Interviewer: What is the target, and where does the antibody sit?

Designer: It is a HicB family antitoxin from a type II toxin-antitoxin system of Longimicrobium sp. The site is a helix, with the following loop and a neighbouring strand.

Interviewer: The target sequence is: MIYRDYTASYEFDADDGVLHGRVEGIRDIVTFEAERVEDLEREFQISVDVYLEHCARKGREPNRPGEQRKRAAS

The starting Fv is: VH: QVQLQQSGAELARPGASVKLSCKASGYSFTRSQMSWVKQRTGQGLEWIGENVLFNGEIYHNEKFRGKATLTADKSSSTAYVQLSSLTSEDSAVYFCARYDYRIGGFYWGQGTLVTVSA VL: DVLMTQTPLSLPVSLGDQASISCRSSQSLVRRDGNTYLEWYLQKPGQSPKLLIYKASNRLSGVPDRFSGSGSGTDFTLKISRVEAEDLGVYYCFQSSSDTNTFGGGTKLEIK

This is the structural model for those sequences.
């Protein structure tokens, strides 16, 4: 899954009975959940949108995949 | 349908601690932020802090650092604020409020009254 | 911290009047994404606050069109074109464009 240059992975959590996803390749923690596989892309996109809006509100630069090696001092 | 259900009224003595809860339903709990707001009787609203549930960050109004401790339990979709070393100044209604990114604003719980008396 | 100055403190009106409430911030509320994170809430006695306007000028679905928000940067206004009895209560502006979120001091809309 790709959305706004972010990618994600997911796994089934038998304890919770849901699919747990996370955005990959960034230092910040961005997660999502879905009851069904067909809902994963929607939940991923929502969590990316929430993350980016949070960063804008707080004046933080969002982490982007691959970017943090180039800008670690900034 | 998003619902925020707050715990019941608290009566406490000075120096004690209380832990207030805010249970969320009808949405993914971990995708959101949960704010806490204080309102003394006849007074305005005062933002206490924010638990950014998706990454674990805590933002505080410096006035409440050390007074209010924000935590959450993902398995029960519940956010908490613990108020320590209570004084009469802590007597107020405490609201939880969840940011709804789709509209860009907060949805509020019903409030919890805390009364601190000797 | 961002200081939010709200005026007037009390606004007595007759039903059917236009009402105007001012909110000023100590710094710009516009962020790099182009959004202005300024909200208006109404709180009636014994109730939790209810959102009216988000991102400075957007009316929440279900809020009557007699409510409008305007302004940019540091100066914001909430207008009610024809005050009805259900509009009475305390109005708060609120900013979330910094590490600490801040309310204005409130404006009580009440009958003359």
């Amino acid at each position: 899954m790709i959305y706004r240059d972010y990618t994600a992975s997911y796994e089934f959590d038998a304890d919770d009975g849901v699919l747990h996803g996370r955005v990959e390749g960034i230092r910040d923690i961005v997660t999502f959940e879905a009851e069904r596989v067909e809902d994963l892309e929607r939940e991923f996109q929502i969590s990316v949108d929430v993350y980016l809006e949070h960063c804008a509100r707080k004046g933080r630069e969002p982490n982007r995949p691959g970017e943090q090696r180039k800008r670690a001092a900034s | 349908q998003v619902q925020l259900q707050q715990s019941g009224a608290e009566l406490a003595r000075p120096g004690a601690s209380v832990k207030l809860s805010c249970k969320a339903s009808g949405y993914s709990f971990t995708r959101s932020q949960m704010s806490w707001v204080k309102q003394r009787t006849g007074q305005g609203l005062e933002w206490i802090g924010e638990n950014v549930l998706f990454n674990g960050e805590i933002y505080h109004n410096e006035k409440f650092r050390g007074k209010a401790t924000l935590t959450a339990d993902k398995s029960s979709s519940t956010a908490y604020v613990q108020l320590s070393s209570l004084t009469s100044e802590d007597s107020a209604v405490y609201f939880c409020a969840r940011y709804d990114y789709r509209i860009g604003g907060f949805y509020w719980g019903q409030g919890t009254l805390v009364t601190v008396s000797a | 911290d961002v200081l939010m100055t709200q005026t007037p403190l009390s606004l007595p009106v007759s039903l059917g009047d236009q009402a105007s409430i001012s909110c000023r911030s100590s710094q710009s509320l516009v962020r790099r994404d182009g959004n202005t994170y300024l909200e208006w809430y109404l709180q009636k006695p014994g109730q939790s606050p209810k959102l009216l306007i988000y991102k400075a000028s957007n009316r929440l679905s279900g809020v009557p069109d007699r409510f409008s928000g305007s302004g940019s940067g540091t100066d914001f206004t909430l207008k009610i074109s024809r005050v009805e009895a259900e509009d009475l209560g305390v109005y708060y502006c609120f900013q979330s464009s910094s590490d600490t979120n801040t309310f204005g001091g409130g404006t009580k809309l009440e009958i003359k």

How should we read the results?

Designer: All structures and binding outcomes are computational estimates, and none has been measured. H: and L: mark the antibody's heavy and light chains, each numbered sequentially. Unprefixed residues are the target's.

Interviewer: Is H:T30S/H:N55Y a gain, a loss or neutral for binding?

Designer: Neutral, as predicted. In CDR-H1, position 30 gives up a faint contact with T31. In CDR-H2, the tyrosine hydrogen-bonds to D28 and R60 and lies against Y51 and H54, yet these additions bring no net benefit.

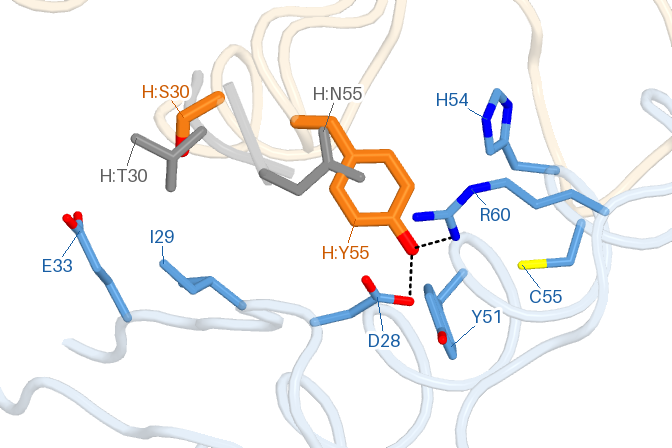
H:T30S/H:N55Y near D28, Y51, H54 and R60, with old side chains gray, new ones orange and target residues blue. The close-ups each come from a single predicted structure, whose polar contacts are dashed; the discussion ignores those that don't recur across predictions.

Interviewer: Does L:R31H hold the target more tightly?

Designer: Seemingly not; its predicted grip loosens. This CDR-L1 arginine rests against A56 and R57. Histidine hydrogen-bonds to the R57 backbone but leaves A56, perhaps for lack of reach, and L:N101 loses its bond to K58.

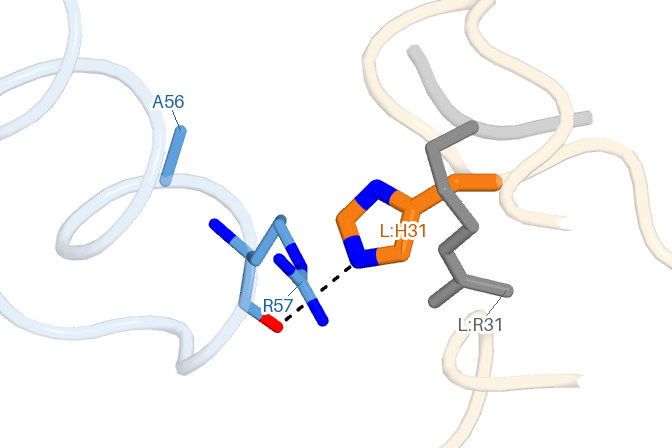
L:R31H beside A56 and R57, with the old binder laid onto the new pose.

Interviewer: Is H:T30V likely to strengthen binding?

Designer: No, it is predicted to be neutral. Threonine only grazes T31, and valine, like serine, makes no lasting contact, so little seems to depend on this side chain.

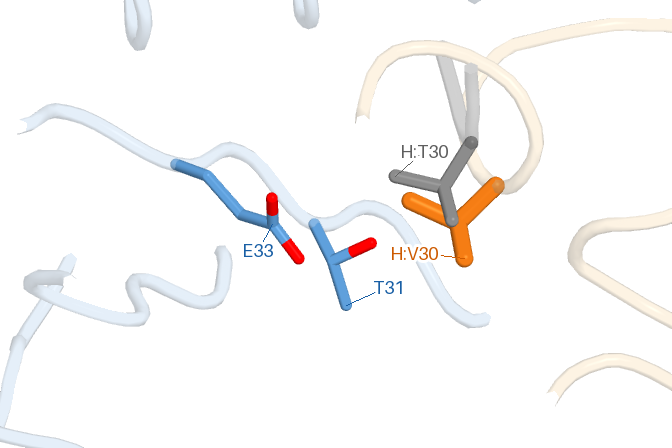
H:T30V near T31 and E33.

Interviewer: Is H:R31N a gain-of-affinity substitution?

Designer: Yes, predicted affinity improves, and this becomes the working design. Asparagine trades the salt bridge with E43 for a hydrogen bond, keeping I46 and S47 but leaving V50. H:F54 gains a backbone hydrogen bond to T31, so the shorter side chain may let the heavy chain settle against the strand.

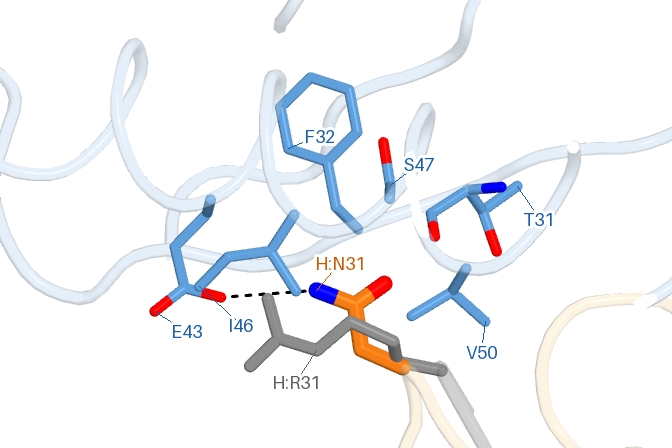
H:R31N with T31, E43, I46, S47 and V50.

Interviewer: How would you label L:D33N?

Designer: A predicted gain, and it is carried forward. Its own contact with A56 fades, while H:E50 gains a salt bridge to R57, H:Y101 meets E53, and L:K55 loses its bridge to E53. Removing a negative charge near this acidic residue may help, though the local contact explains little.

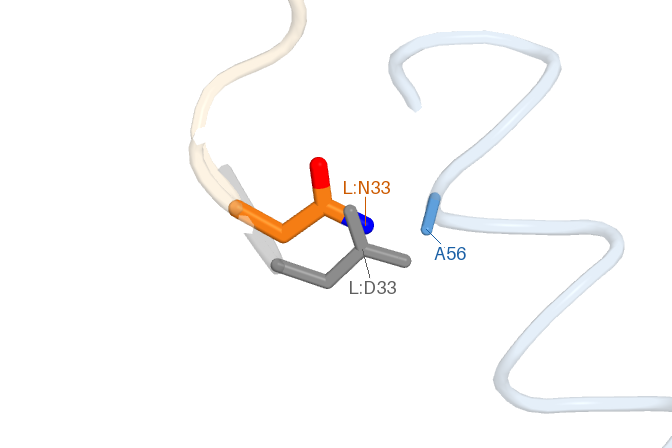
L:D33N beside A56.

Interviewer: Does H:E57D/H:Y99I tighten the hold?

Designer: No, the modelled hold slackens. The shorter aspartate loses the salt bridge to R60. In CDR-H3, isoleucine gives up tyrosine's hydrogen bond to E53 and most of its contact with R57. Either change could be responsible.

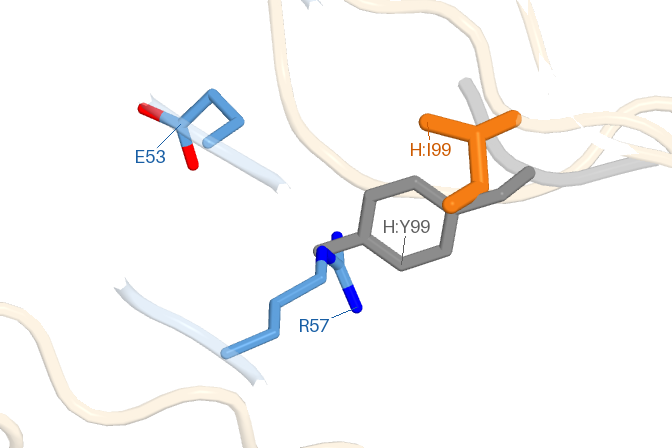
H:Y99I with E53 and R57.

Interviewer: Is L:R31Y likely to bind more strongly?

Designer: No, it is expected to bind more weakly. In the working design, arginine hydrogen-bonds to the R57 backbone and touches G59. Tyrosine lies against A56 and G59 without that bond. A rigid ring may fit the helix end poorly.

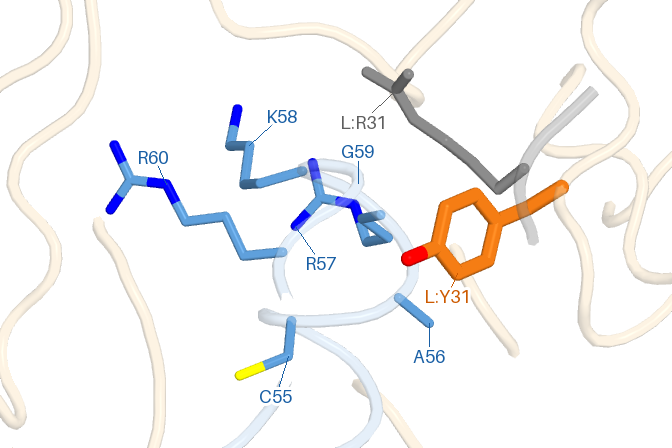
L:R31Y near A56, R57 and G59.

Interviewer: Does L:R31H/L:S97D raise affinity?

Designer: No, predicted affinity falls sharply. Histidine bonds to the backbone of A56 instead of R57 and leaves G59. In CDR-L3, serine brushes R57, K58 and G59, whereas aspartate only brushes R57. The H:E50 bridge to R57 also goes. Histidine alone hurt an earlier design, but the aspartate's share is unclear.

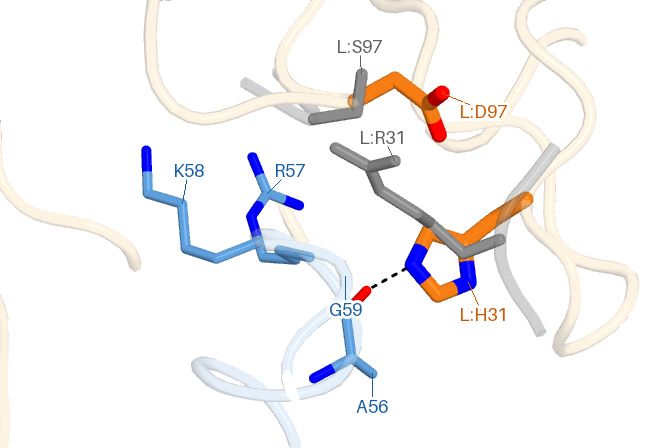
L:R31H/L:S97D with A56, R57, K58 and G59.

Interviewer: Gain, loss or neutral for L:Y37F?

Designer: Computed as neutral. Phenylalanine loses the hydrogen bond to E53 but still rests on E53, A56 and R57, and L:K55 regains its bridge to E53. The hydroxyl appears dispensable, and the working design stays as it is.

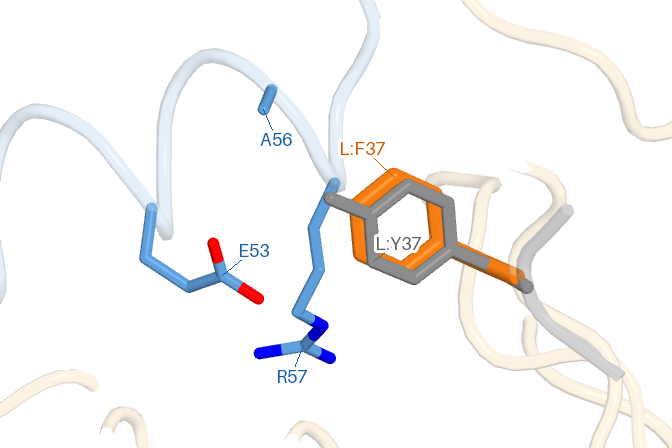
L:Y37F against E53, A56 and R57.

Interviewer: Does H:Q33I/H:F54Y grip more firmly?

Designer: Seemingly yes, by prediction, and both join the working design. Glutamine hardly reaches R57, whereas isoleucine nestles against V50 and H54, plausibly covering nonpolar helix surface. Tyrosine keeps phenylalanine's contacts with V30, V50 and Y51 and one bond to T31, but leaves H54. Neither substitution can be credited alone.

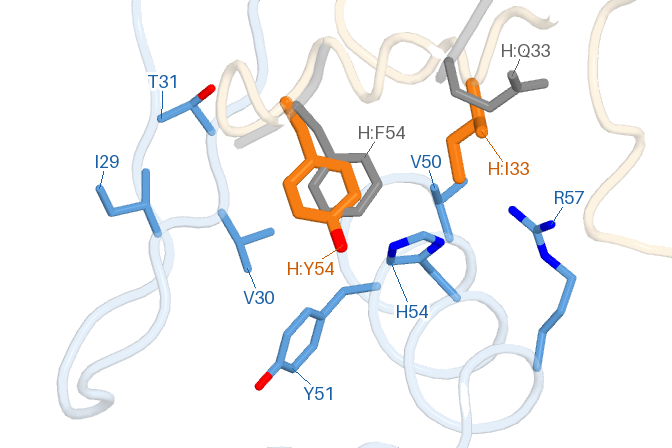
H:Q33I/H:F54Y with V30, T31, V50, Y51, H54 and R57.

Interviewer: Should L:R31Q strengthen binding?

Designer: No, it is predicted to change little. Glutamine keeps the bond to the R57 backbone and leans on R57 instead of G59. Since histidine also made that bond when substituted alone, a flexible polar side chain may be what matters, with the charge optional.

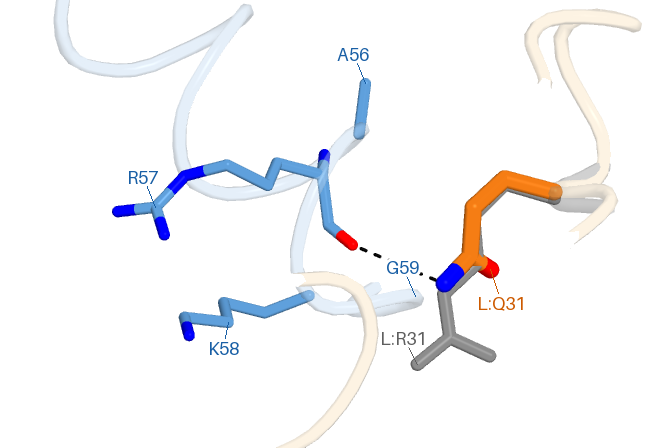
L:R31Q near R57 and G59.

Interviewer: Is L:S98E an affinity gain?

Designer: No, computed affinity is about unchanged. This CDR-L3 position bonds to K58 through its backbone, which glutamate does equally well. The new charge finds no partner.

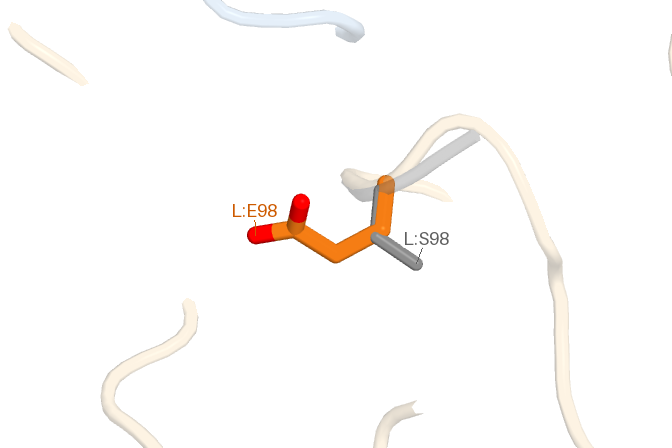
L:S98E, with no target residue close enough to be drawn.

Interviewer: Which label fits H:E50M?

Designer: A predicted loss. This CDR-H2 glutamate forms salt bridges with both R57 and K58, while methionine merely skims H54 and K58. That probably leaves the basic pair short of a countercharge.

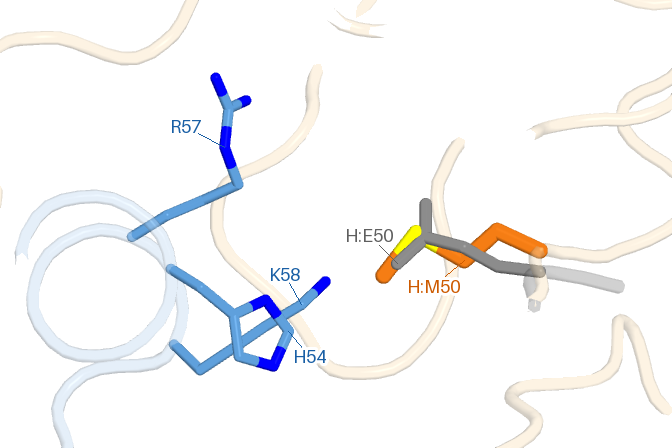
H:E50M with H54, R57 and K58.

Interviewer: Does H:Y59H hold on more tightly?

Designer: Seemingly not; the modelled grip stays similar. Tyrosine hydrogen-bonds to and lies against H54 and R60, while histidine keeps only the R60 bond. New bonds from H:Y99 to R57 and L:S96 to K58 may offset this and other losses, including the H:E50 bridge to R57.

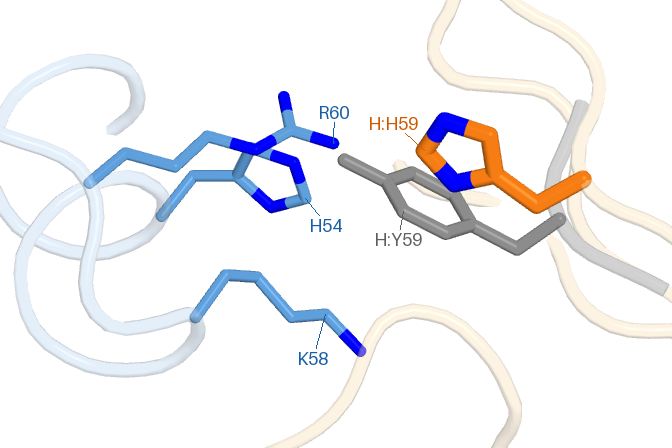
H:Y59H near H54, K58 and R60.

Interviewer: Is H:Y54N likely to strengthen binding?

Designer: No, the prediction is neutral. Asparagine gives up the ring's contacts with V30, V50 and Y51, but adds backbone pairing with T31 and a bond to the S47 backbone. Hydrogen bonds apparently can stand in for packing here.

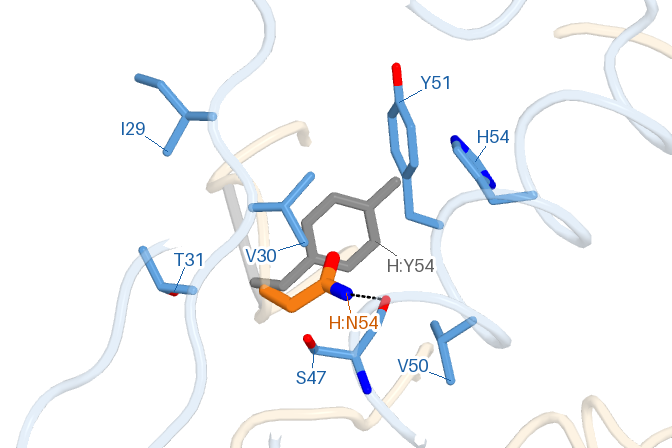
H:Y54N with V30, T31, S47, V50 and Y51.

Interviewer: Which design comes out best overall?

Designer: The one carrying H:R31N/H:Q33I/H:F54Y/L:D33N. It is predicted to bind far better than the start, with a confidently modelled interface.

Its sequence is: VH: QVQLQQSGAELARPGASVKLSCKASGYSFTNSIMSWVKQRTGQGLEWIGENVLYNGEIYHNEKFRGKATLTADKSSSTAYVQLSSLTSEDSAVYFCARYDYRIGGFYWGQGTLVTVSA VL: DVLMTQTPLSLPVSLGDQASISCRSSQSLVRRNGNTYLEWYLQKPGQSPKLLIYKASNRLSGVPDRFSGSGSGTDFTLKISRVEAEDLGVYYCFQSSSDTNTFGGGTKLEIK

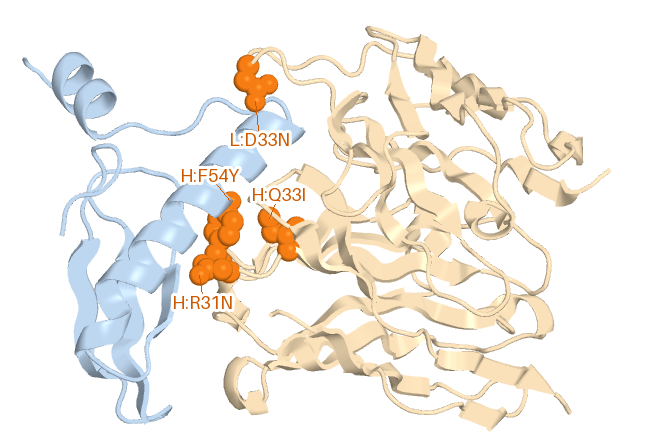
The final complex, with the target pale blue, the binder pale orange and side chains that differ from the start as orange spheres.

Interviewer: So what does this target want from a binder?

Designer: The predictions favor an acid at H:50 facing R57 and K58, a small amide at H:31 beside E43, and a neutral amide at L:33. They favor isoleucine at H:33 over V50 and H54, introduced together with tyrosine at H:54, where asparagine also serves and the backbone bond to T31 persists. L:31 suits flexible arginine or glutamine, and L:37 accepts tyrosine or phenylalanine. H:30, H:59 and L:98 tolerate the changes tried.

They argue against rings at L:31, especially histidine paired with aspartate at L:97, against removing the H:50 charge, and against changing H:E57 and H:Y99 together, which sacrifices their bonds to R60 and E53.